# Fitting an antibody to a YhbY family RNA-binding protein

How does an antibody grip a surface that likes water? This site on an archaeal YhbY family RNA-binding protein consists of helices and loops rich in glutamines and charged side chains, with a few hydrophobic residues among them. Burying those polar groups costs energy unless the binder replaces the water they lose.

Target sequence: MPKKPAPAPLSHHQLEPALRIGKAGITEETIKKLTHILKKNKTVKVKFLASAIQDNKKQLAEQLADSTNTKIVHRVGFVVVLARKS

Starting antibody Fv: VH: EVQLQQSGADLVKPGASVKLSCTASGFIKRIFNMHWVKQRPEQGLEWIGRIDPTDLETKYDPKFQGKATITTDTSSNTAYLQLSSLTSEDTAVYYCASTLNEYLFRMDYWGQGTSVTVSS VL: DIQMTQSPASLSASVGETVTITCRASGNIQIFLAWYQQKQGKSPQLLVYSAYRLADGVPSRFSGSGSGTQYSLKINSLQPEDFGSYYCQHDFGEPLTFGGGTKLEIK

Backbone model:
Amino acid sequence: MPKKPAPAPLSHHQLEPALRIGKAGITEETIKKLTHILKKNKTVKVKFLASAIQDNKKQLAEQLADSTNTKIVHRVGFVVVLARKS
Amino acid sequence: EVQLQQSGADLVKPGASVKLSCTASGFIKRIFNMHWVKQRPEQGLEWIGRIDPTDLETKYDPKFQGKATITTDTSSNTAYLQLSSLTSEDTAVYYCASTLNEYLFRMDYWGQGTSVTVSS
Amino acid sequence: DIQMTQSPASLSASVGETVTITCRASGNIQIFLAWYQQKQGKSPQLLVYSAYRLADGVPSRFSGSGSGTQYSLKINSLQPEDFGSYYCQHDFGEPLTFGGGTKLEIK
Repeated sequence: MPKKPAPAPLSHHQLEPALRIGKAGITEETIKKLTHILKKNKTVKVKFLASAIQDNKKQLAEQLADSTNTKIVHRVGFVVVLARKS
Repeated sequence: EVQLQQSGADLVKPGASVKLSCTASGFIKRIFNMHWVKQRPEQGLEWIGRIDPTDLETKYDPKFQGKATITTDTSSNTAYLQLSSLTSEDTAVYYCASTLNEYLFRMDYWGQGTSVTVSS
Repeated sequence: DIQMTQSPASLSASVGETVTITCRASGNIQIFLAWYQQKQGKSPQLLVYSAYRLADGVPSRFSGSGSGTQYSLKINSLQPEDFGSYYCQHDFGEPLTFGGGTKLEIK
């Protein structure tokens, strides 16, 4: 009988996004929430919903990083992971 | 620090063409977009267009289609603005400005401006 | 294409006062907004980017706010060096467009 593994800490690619960006796009509230999360966490996972996407995923990701003084450490599909600069 | 050096002032006649230059220098890793901006006397700023020196793609405000041609010489970090069929409405200061991010378009650095005067 | 409406077109104020300049975009620009300062006889300079972020060397008496279609630049405790023209610009997509400008003059 296989043993159940102990629960492992989730990695950033396994976690639910801390923030989802929808139809309104990037807002002041978005930046406030991300800034608050980044005080407590080195990284934050953000997902753009389809309603937020035009032909500009890379532009939106760069705006989030620029607005929060962070770097992009992972970008796949509609998901961006931002990390504090040291 | 990036510096944008523009060519000197021009006095030109109606119907002629002029070609302005903007050369980037200083401590630069990469320039992604070079923009041109028009400012007529006592008036605001108008975006003319930009060129991306990495793939030579250009974009223009529709108001400047057929008036302006933006080119680049990537070996010398120089962008050019050519204005054709000059009229008194083309009398202005022309600025170049650059962005340092591939996907963002705010203008981080500005040249000193080049005055073009079209005598009527 | 997104158009920017900036107000006021001109503004007189005294040193020490607080002023606010506003810009409205014709469509959602998602905080893709920059403010430029142009002093008399000089080139424009980046003042604020991403609606809220101060460019390097810009004093903290400047602040940006807003989201969506409505944005503001606030200047607290005006100093003599703050007089000049101010322009907003969206950088959400092309064509890039500027607001009409605000000339800030000493009273």

All structures and outcomes here are computed, and none is a laboratory measurement. Numbering is sequential along each chain. Antibody residues are marked VH or VL, and unmarked residues are the target's. Each trial is compared with the parent, the best design so far.

## VL Asn28Glu + Tyr52Asn

Is it true that this pair boosts affinity? No, predicted affinity falls sharply, and no reliable pose emerges. In the parent, VL Asn28 in CDR-L1 hydrogen-bonds to the Ala24 backbone, and VL Tyr52 in CDR-L2 rests against Glu28. Glutamate lacks asparagine's donor group and asparagine covers less surface than tyrosine, so either could be responsible.

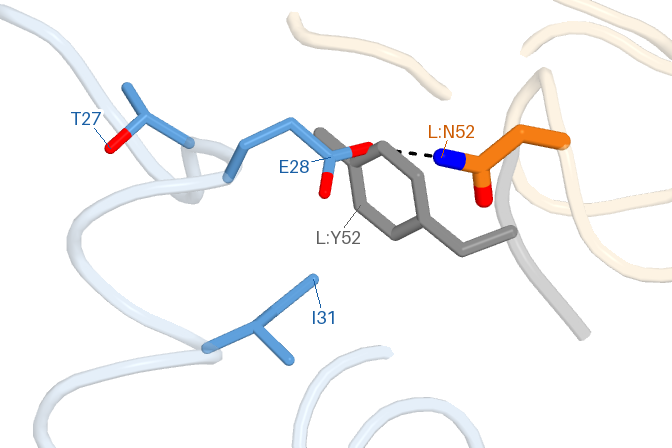
VL Tyr52Asn beside Thr27, Glu28 and Ile31, with the old side chain gray, the new one orange and target residues blue. These views use one predicted model apiece and draw its polar contacts as dashes; only those that persist from model to model count as bonds in the text.

## VH Asn101Ile + Phe105Leu and VL Phe32Leu + Phe92Tyr

Is this combination favourable or unfavourable for binding? Strongly unfavourable, by prediction. In CDR-H3, VH Ile101 cannot keep asparagine's hydrogen bond to Glu62, while VH Leu105 only grazes Gln59, as phenylalanine did. VL Leu32 keeps Gln63 but loses Gln59 and Leu60, and VL Tyr92 loses a backbone hydrogen bond to Gln59. The pose shifts, suggesting a broad loss of fit along this helix.

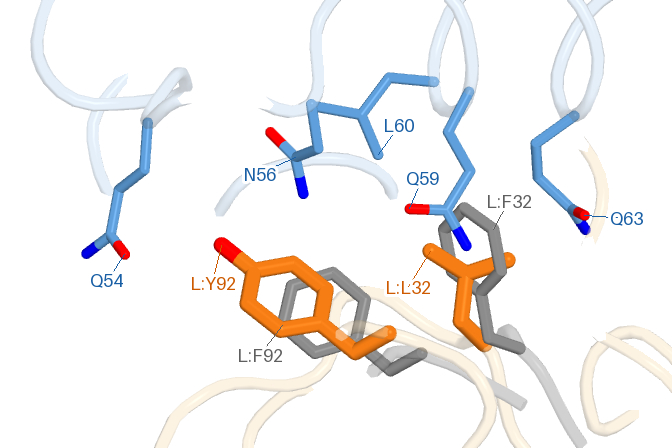
VL Phe32Leu + Phe92Tyr with Gln54, Asn56, Gln59, Leu60 and Gln63.

## VH Asn33Ser and VL Phe32Met

What do these two mutations do to binding? They bring a predicted improvement and are carried forward. VL Met32 covers Gln59, Leu60 and Gln63 as phenylalanine did, and VH position 33 makes no steady contact either way. VL Arg53 and VL Ser67 gain hydrogen bonds to the backbones of Asp66 and Glu28, though VL Ile31 loses its bond to Gln63. Flexible methionine may let the antibody settle differently, but its effect is not isolated.

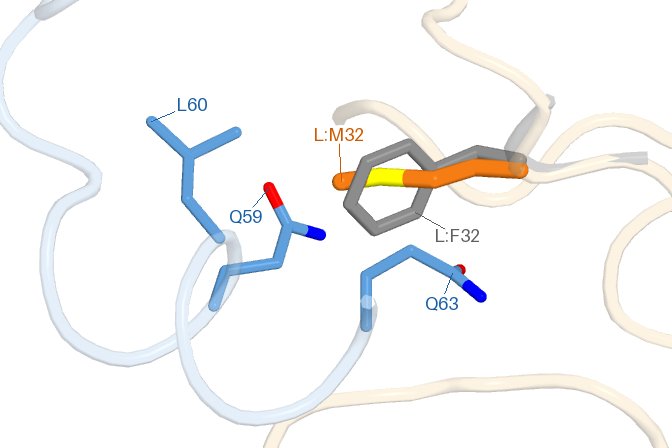
VL Phe32Met with Gln59, Leu60 and Gln63.

## VH Tyr103Phe

Could you tell me whether VH Tyr103Phe improves affinity? No, predicted affinity drops. Both rings lie against Lys58, Gln59 and Glu62, and both residues hydrogen-bond to Gln59 through their backbone, so the contacts do not explain the loss. A polar tip may simply suit these surroundings better.

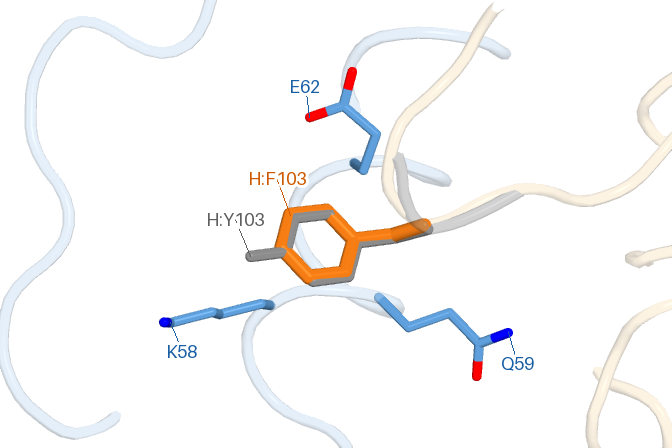
VH Tyr103Phe with Lys58, Gln59 and Glu62.

## VL Ile31Ala + Met32Phe

Is this variant a stronger binder than the parent? No, it is predicted to be much weaker, with no dependable pose. VL Ile31 nestles against Ile26, Thr27, target Ile31 and Gln63, a patch that alanine is probably too small to fill. Since the starting design adopts a pose with VL Phe32, alanine is the likelier culprit.

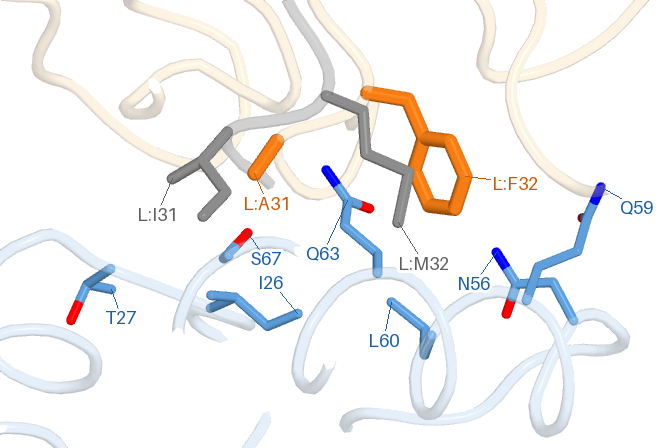
VL Ile31Ala + Met32Phe with Ile26, Thr27, Asn56, Gln59, Leu60, Gln63 and Ser67.

## VL Asp91Tyr

True or false: does VL Asp91Tyr raise affinity? True, computed affinity goes up, and this variant becomes the parent. The CDR-L3 residue keeps its backbone hydrogen bond to Gln59, and the contacts offer no clear explanation for the gain. Tyrosine may support the loop better, or help by removing a negative charge facing a partly acidic helix.

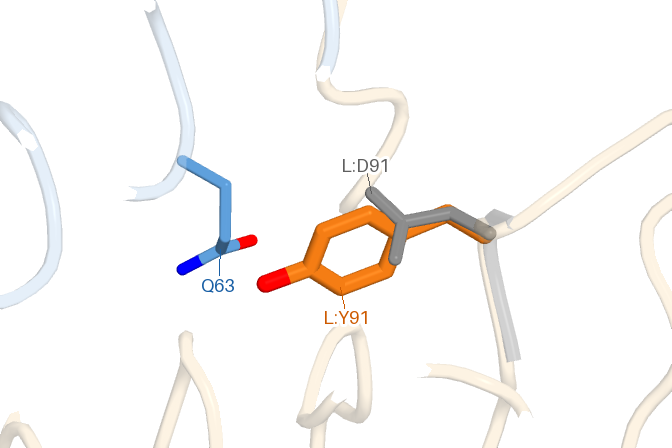
VL Asp91Tyr near Gln63.

## VL Ser50Tyr + Tyr52His

Does this pair help or hinder binding? It is predicted to hinder it greatly. VL Ser50 hydrogen-bonds to Gln63 and Asp66, whereas tyrosine merely leans on them and on target Ser67. VL His52 adds target Ile31 to the existing Glu28 contact, but VL Ile31 loses Gln63 and VL Tyr49 loses Asp66. A bulky ring probably disrupts a snug polar fit.

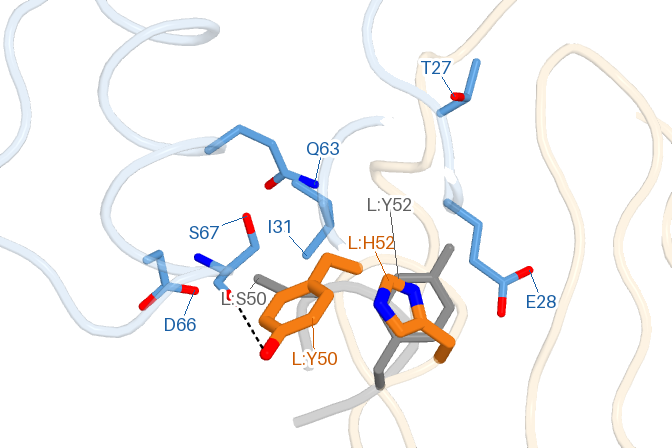
VL Ser50Tyr + Tyr52His with Thr27, Glu28, Ile31, Gln63, Asp66 and Ser67.

## VH Arg106Thr and VL Tyr49Asn

What is the binding outcome here? No meaningful shift is predicted, and the parent stays. VH Thr106 gives up arginine's salt bridge to Asp66. However, framework residue VL Asn49 hydrogen-bonds to that aspartate where tyrosine only packed, and VL Arg53 supplies a new salt bridge. These replacements plausibly offset the loss.

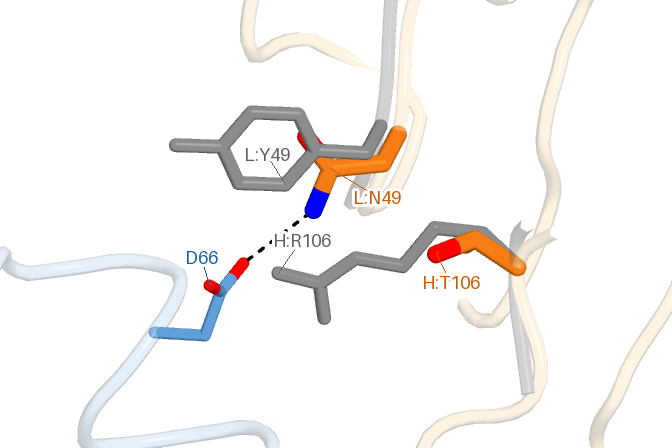
VH Arg106Thr and VL Tyr49Asn around Asp66.

## VH Arg106Tyr

Would you say VH Arg106Tyr improves affinity? No, modelled affinity holds steady, so arginine remains. Tyrosine replaces the salt bridge with a hydrogen bond and packing against Asp66. That carboxylate appears to accept a neutral partner here as readily as a charged one.

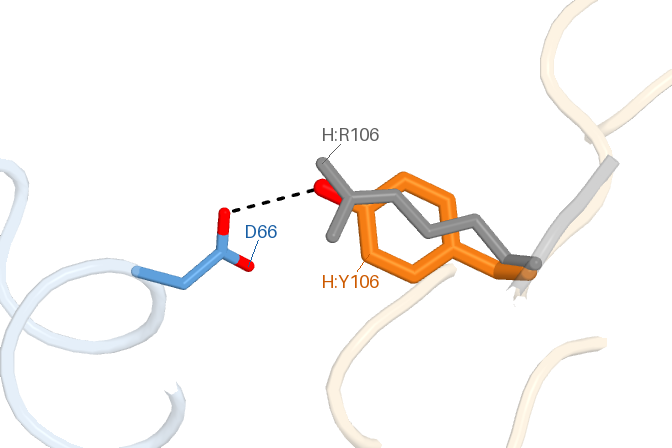
VH Arg106Tyr beside Asp66.

## VL Ser50Tyr + Phe92Asp

Does this variant bind more strongly than the parent? No, it is expected to bind far more weakly, and its pose is unresolved. Tyrosine again replaces the serine that bonds to Gln63 and Asp66. Aspartate also puts a charge on a residue whose backbone holds Gln59, so the blame cannot be divided.

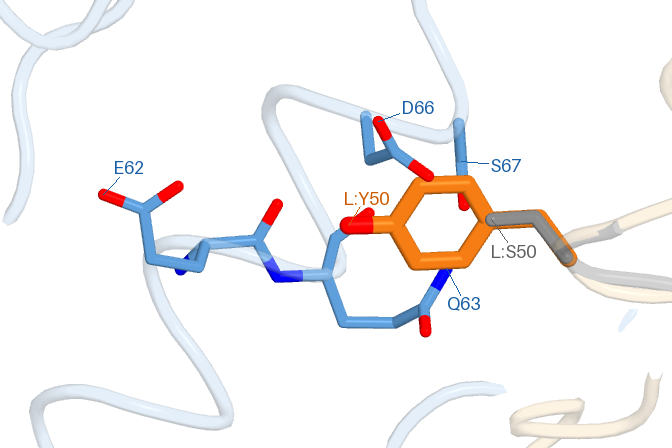
VL Ser50Tyr, overlaid on the parent's pose, with Glu62, Gln63, Asp66 and Ser67.

## VH Tyr103Ser + Leu104Phe and VL Tyr91Asp + Phe92Tyr

Is it true that these four mutations boost affinity? No, predicted affinity plunges, leaving no credible pose. Serine removes the ring covering Lys58, Gln59 and Glu62, while phenylalanine may crowd the spot where VH Leu104 meets Glu62, Gln63 and Asp66. The VL mutations undo an earlier gain and alter both CDR-L3 residues bonded to Gln59. Any of these could contribute.

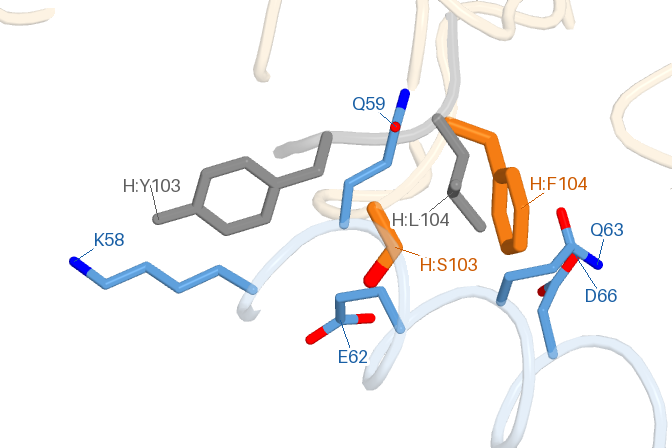
VH Tyr103Ser + Leu104Phe, overlaid on the parent's pose, with Lys58, Gln59, Glu62, Gln63 and Asp66.

## VH Glu102Arg and VL Ile31Leu + Tyr52Leu + Gly93Asn

Is this set favourable or unfavourable? Favourable in the prediction, and all four mutations pass to the new parent. VL Leu31 keeps Ile26, Thr27 and target Ile31 but releases Gln63. VL Leu52 keeps Glu28 and also reaches target Ile31, while framework residues VL Gly66 and VL Ser67 gain hydrogen bonds to Glu28. VH position 102 and VL position 93 have no steady contact before or after. Two leucines sharing a hydrophobic patch could explain the gain, although no single mutation can claim it.

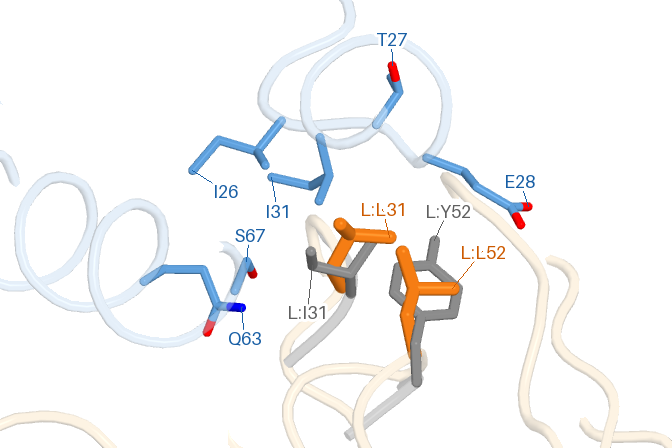
VL Ile31Leu + Tyr52Leu with Ile26, Thr27, Glu28, Ile31, Gln63 and Ser67.

## VH Arg102Pro and VL Asn28Gly + Arg53His + Phe92Ile

How does binding fare with these mutations? A large reduction is predicted, with no trustworthy pose. Glycine removes the side chain bonded to Ala24, and histidine shortens the one touching target Ser67. Proline could distort CDR-H3, and isoleucine could disturb the backbone bond from VL position 92 to Gln59. Their effects cannot be separated.

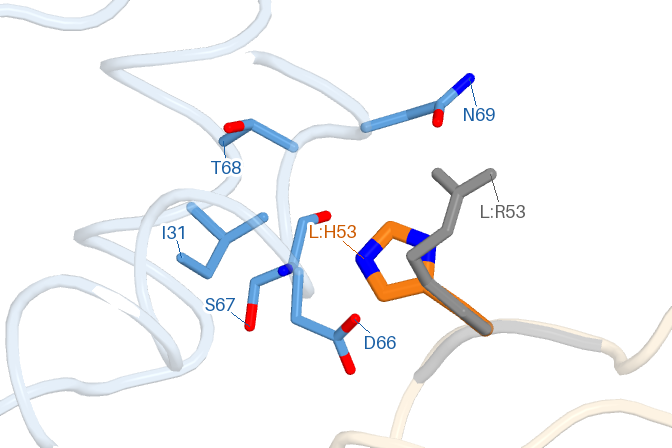
VL Arg53His, overlaid on the parent's pose, with Ile31, Asp66, Ser67, Thr68 and Asn69.

## VL Ser50Met

Can you tell me whether VL Ser50Met improves affinity? No, computed affinity drops. Methionine touches Asp66 and target Ser67 but forfeits serine's hydrogen bonds to Gln63 and Asp66. VL Leu31 also loses target Ile31, and VL Tyr49 loses Asp66. This single mutation supports the inference that the position needs a small polar side chain.

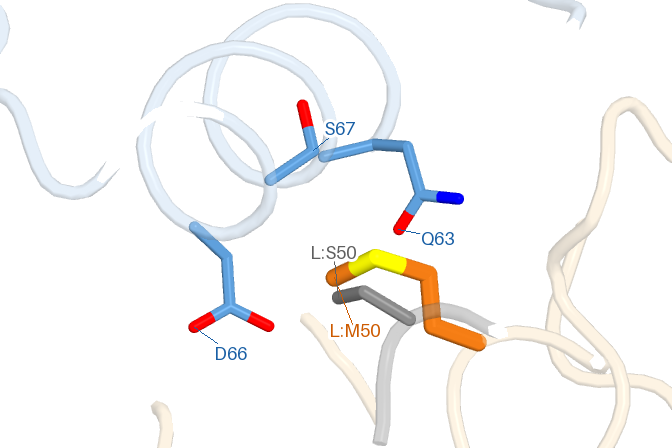
VL Ser50Met with Gln63, Asp66 and Ser67.

## VH Thr99Ser + Arg102Lys + Tyr103Glu + Arg106Tyr

Is this variant stronger than the parent? No, the two are predicted to be equivalent, and the parent is kept. VH Lys102 gains a salt bridge to Glu62. VH Glu103 still lies against Lys58, Gln59 and Glu62 but loses the backbone bond to Gln59. VH Tyr106 again hydrogen-bonds to Asp66, and VH position 99 still makes no steady contact. Gains and losses may cancel.

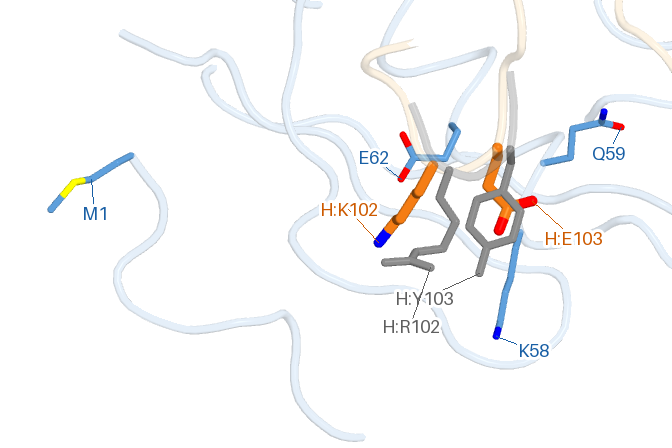
VH Arg102Lys + Tyr103Glu with Met1, Lys58, Gln59 and Glu62.

## VL Phe92Trp

True or false: does VL Phe92Trp raise affinity? False, predicted affinity stays level, so phenylalanine remains. The backbone hydrogen bond to Gln59 survives, although the one from VH Tyr103 is lost. The larger ring finds no new steady contact, which may be why it adds nothing.

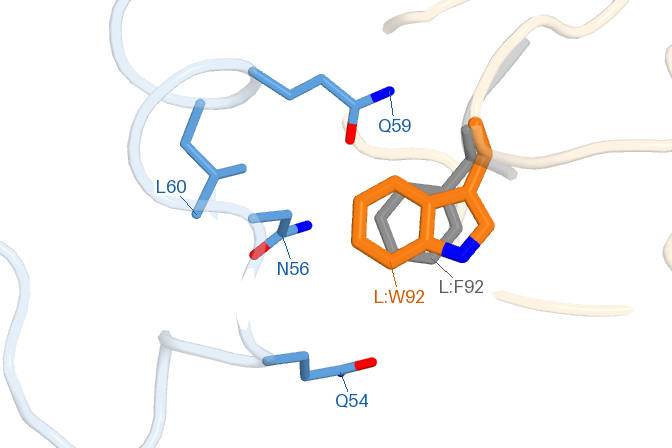
VL Phe92Trp with Gln54, Asn56, Gln59 and Leu60.

## The resulting design

The best design carries VH Asn33Ser + Glu102Arg and VL Ile31Leu + Phe32Met + Tyr52Leu + Asp91Tyr + Gly93Asn. Its interface is modelled with confidence, and its predicted binding is far better than that of the starting antibody.

Final sequence: VH: EVQLQQSGADLVKPGASVKLSCTASGFIKRIFSMHWVKQRPEQGLEWIGRIDPTDLETKYDPKFQGKATITTDTSSNTAYLQLSSLTSEDTAVYYCASTLNRYLFRMDYWGQGTSVTVSS VL: DIQMTQSPASLSASVGETVTITCRASGNIQLMLAWYQQKQGKSPQLLVYSALRLADGVPSRFSGSGSGTQYSLKINSLQPEDFGSYYCQHYFNEPLTFGGGTKLEIK

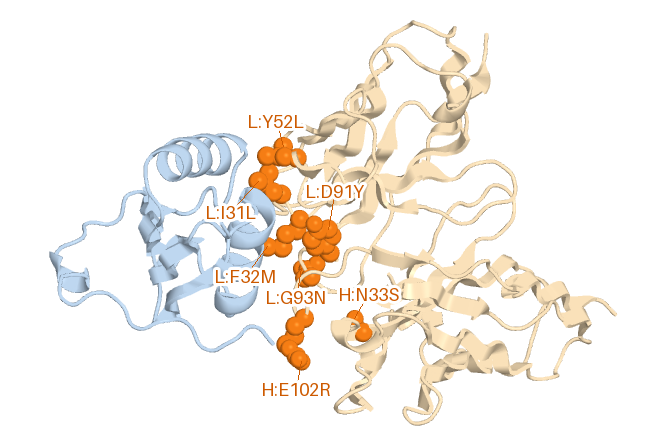
The final complex, with the target pale blue, the antibody pale orange and side chains that differ from the start as orange spheres.

## What does this target want from a binder?

The predictions favour substantial aliphatic side chains at VL positions 31 and 52, covering the patch around Ile26 and target Ile31. Beside it, VL Asn28 and VL Gln30 hydrogen-bond to the target's loop backbone.

Along the polar helix, they favour small VL Ser50 for Gln63 and Asp66, with VL Met32, VH Tyr103 and VH Leu104 providing packing and VH Asn101 bonding to Glu62. VL Tyr91 and an aromatic residue at VL position 92 hold Gln59 through their backbones. Asp66 accepts either arginine or tyrosine at VH position 106.

The clearest things to avoid are bulk at VL position 50, aspartate at VL position 91 and phenylalanine at VH position 103. Shrinking VL position 31 or removing the amide at VL position 28 also looks risky, though those mutations appear only alongside others.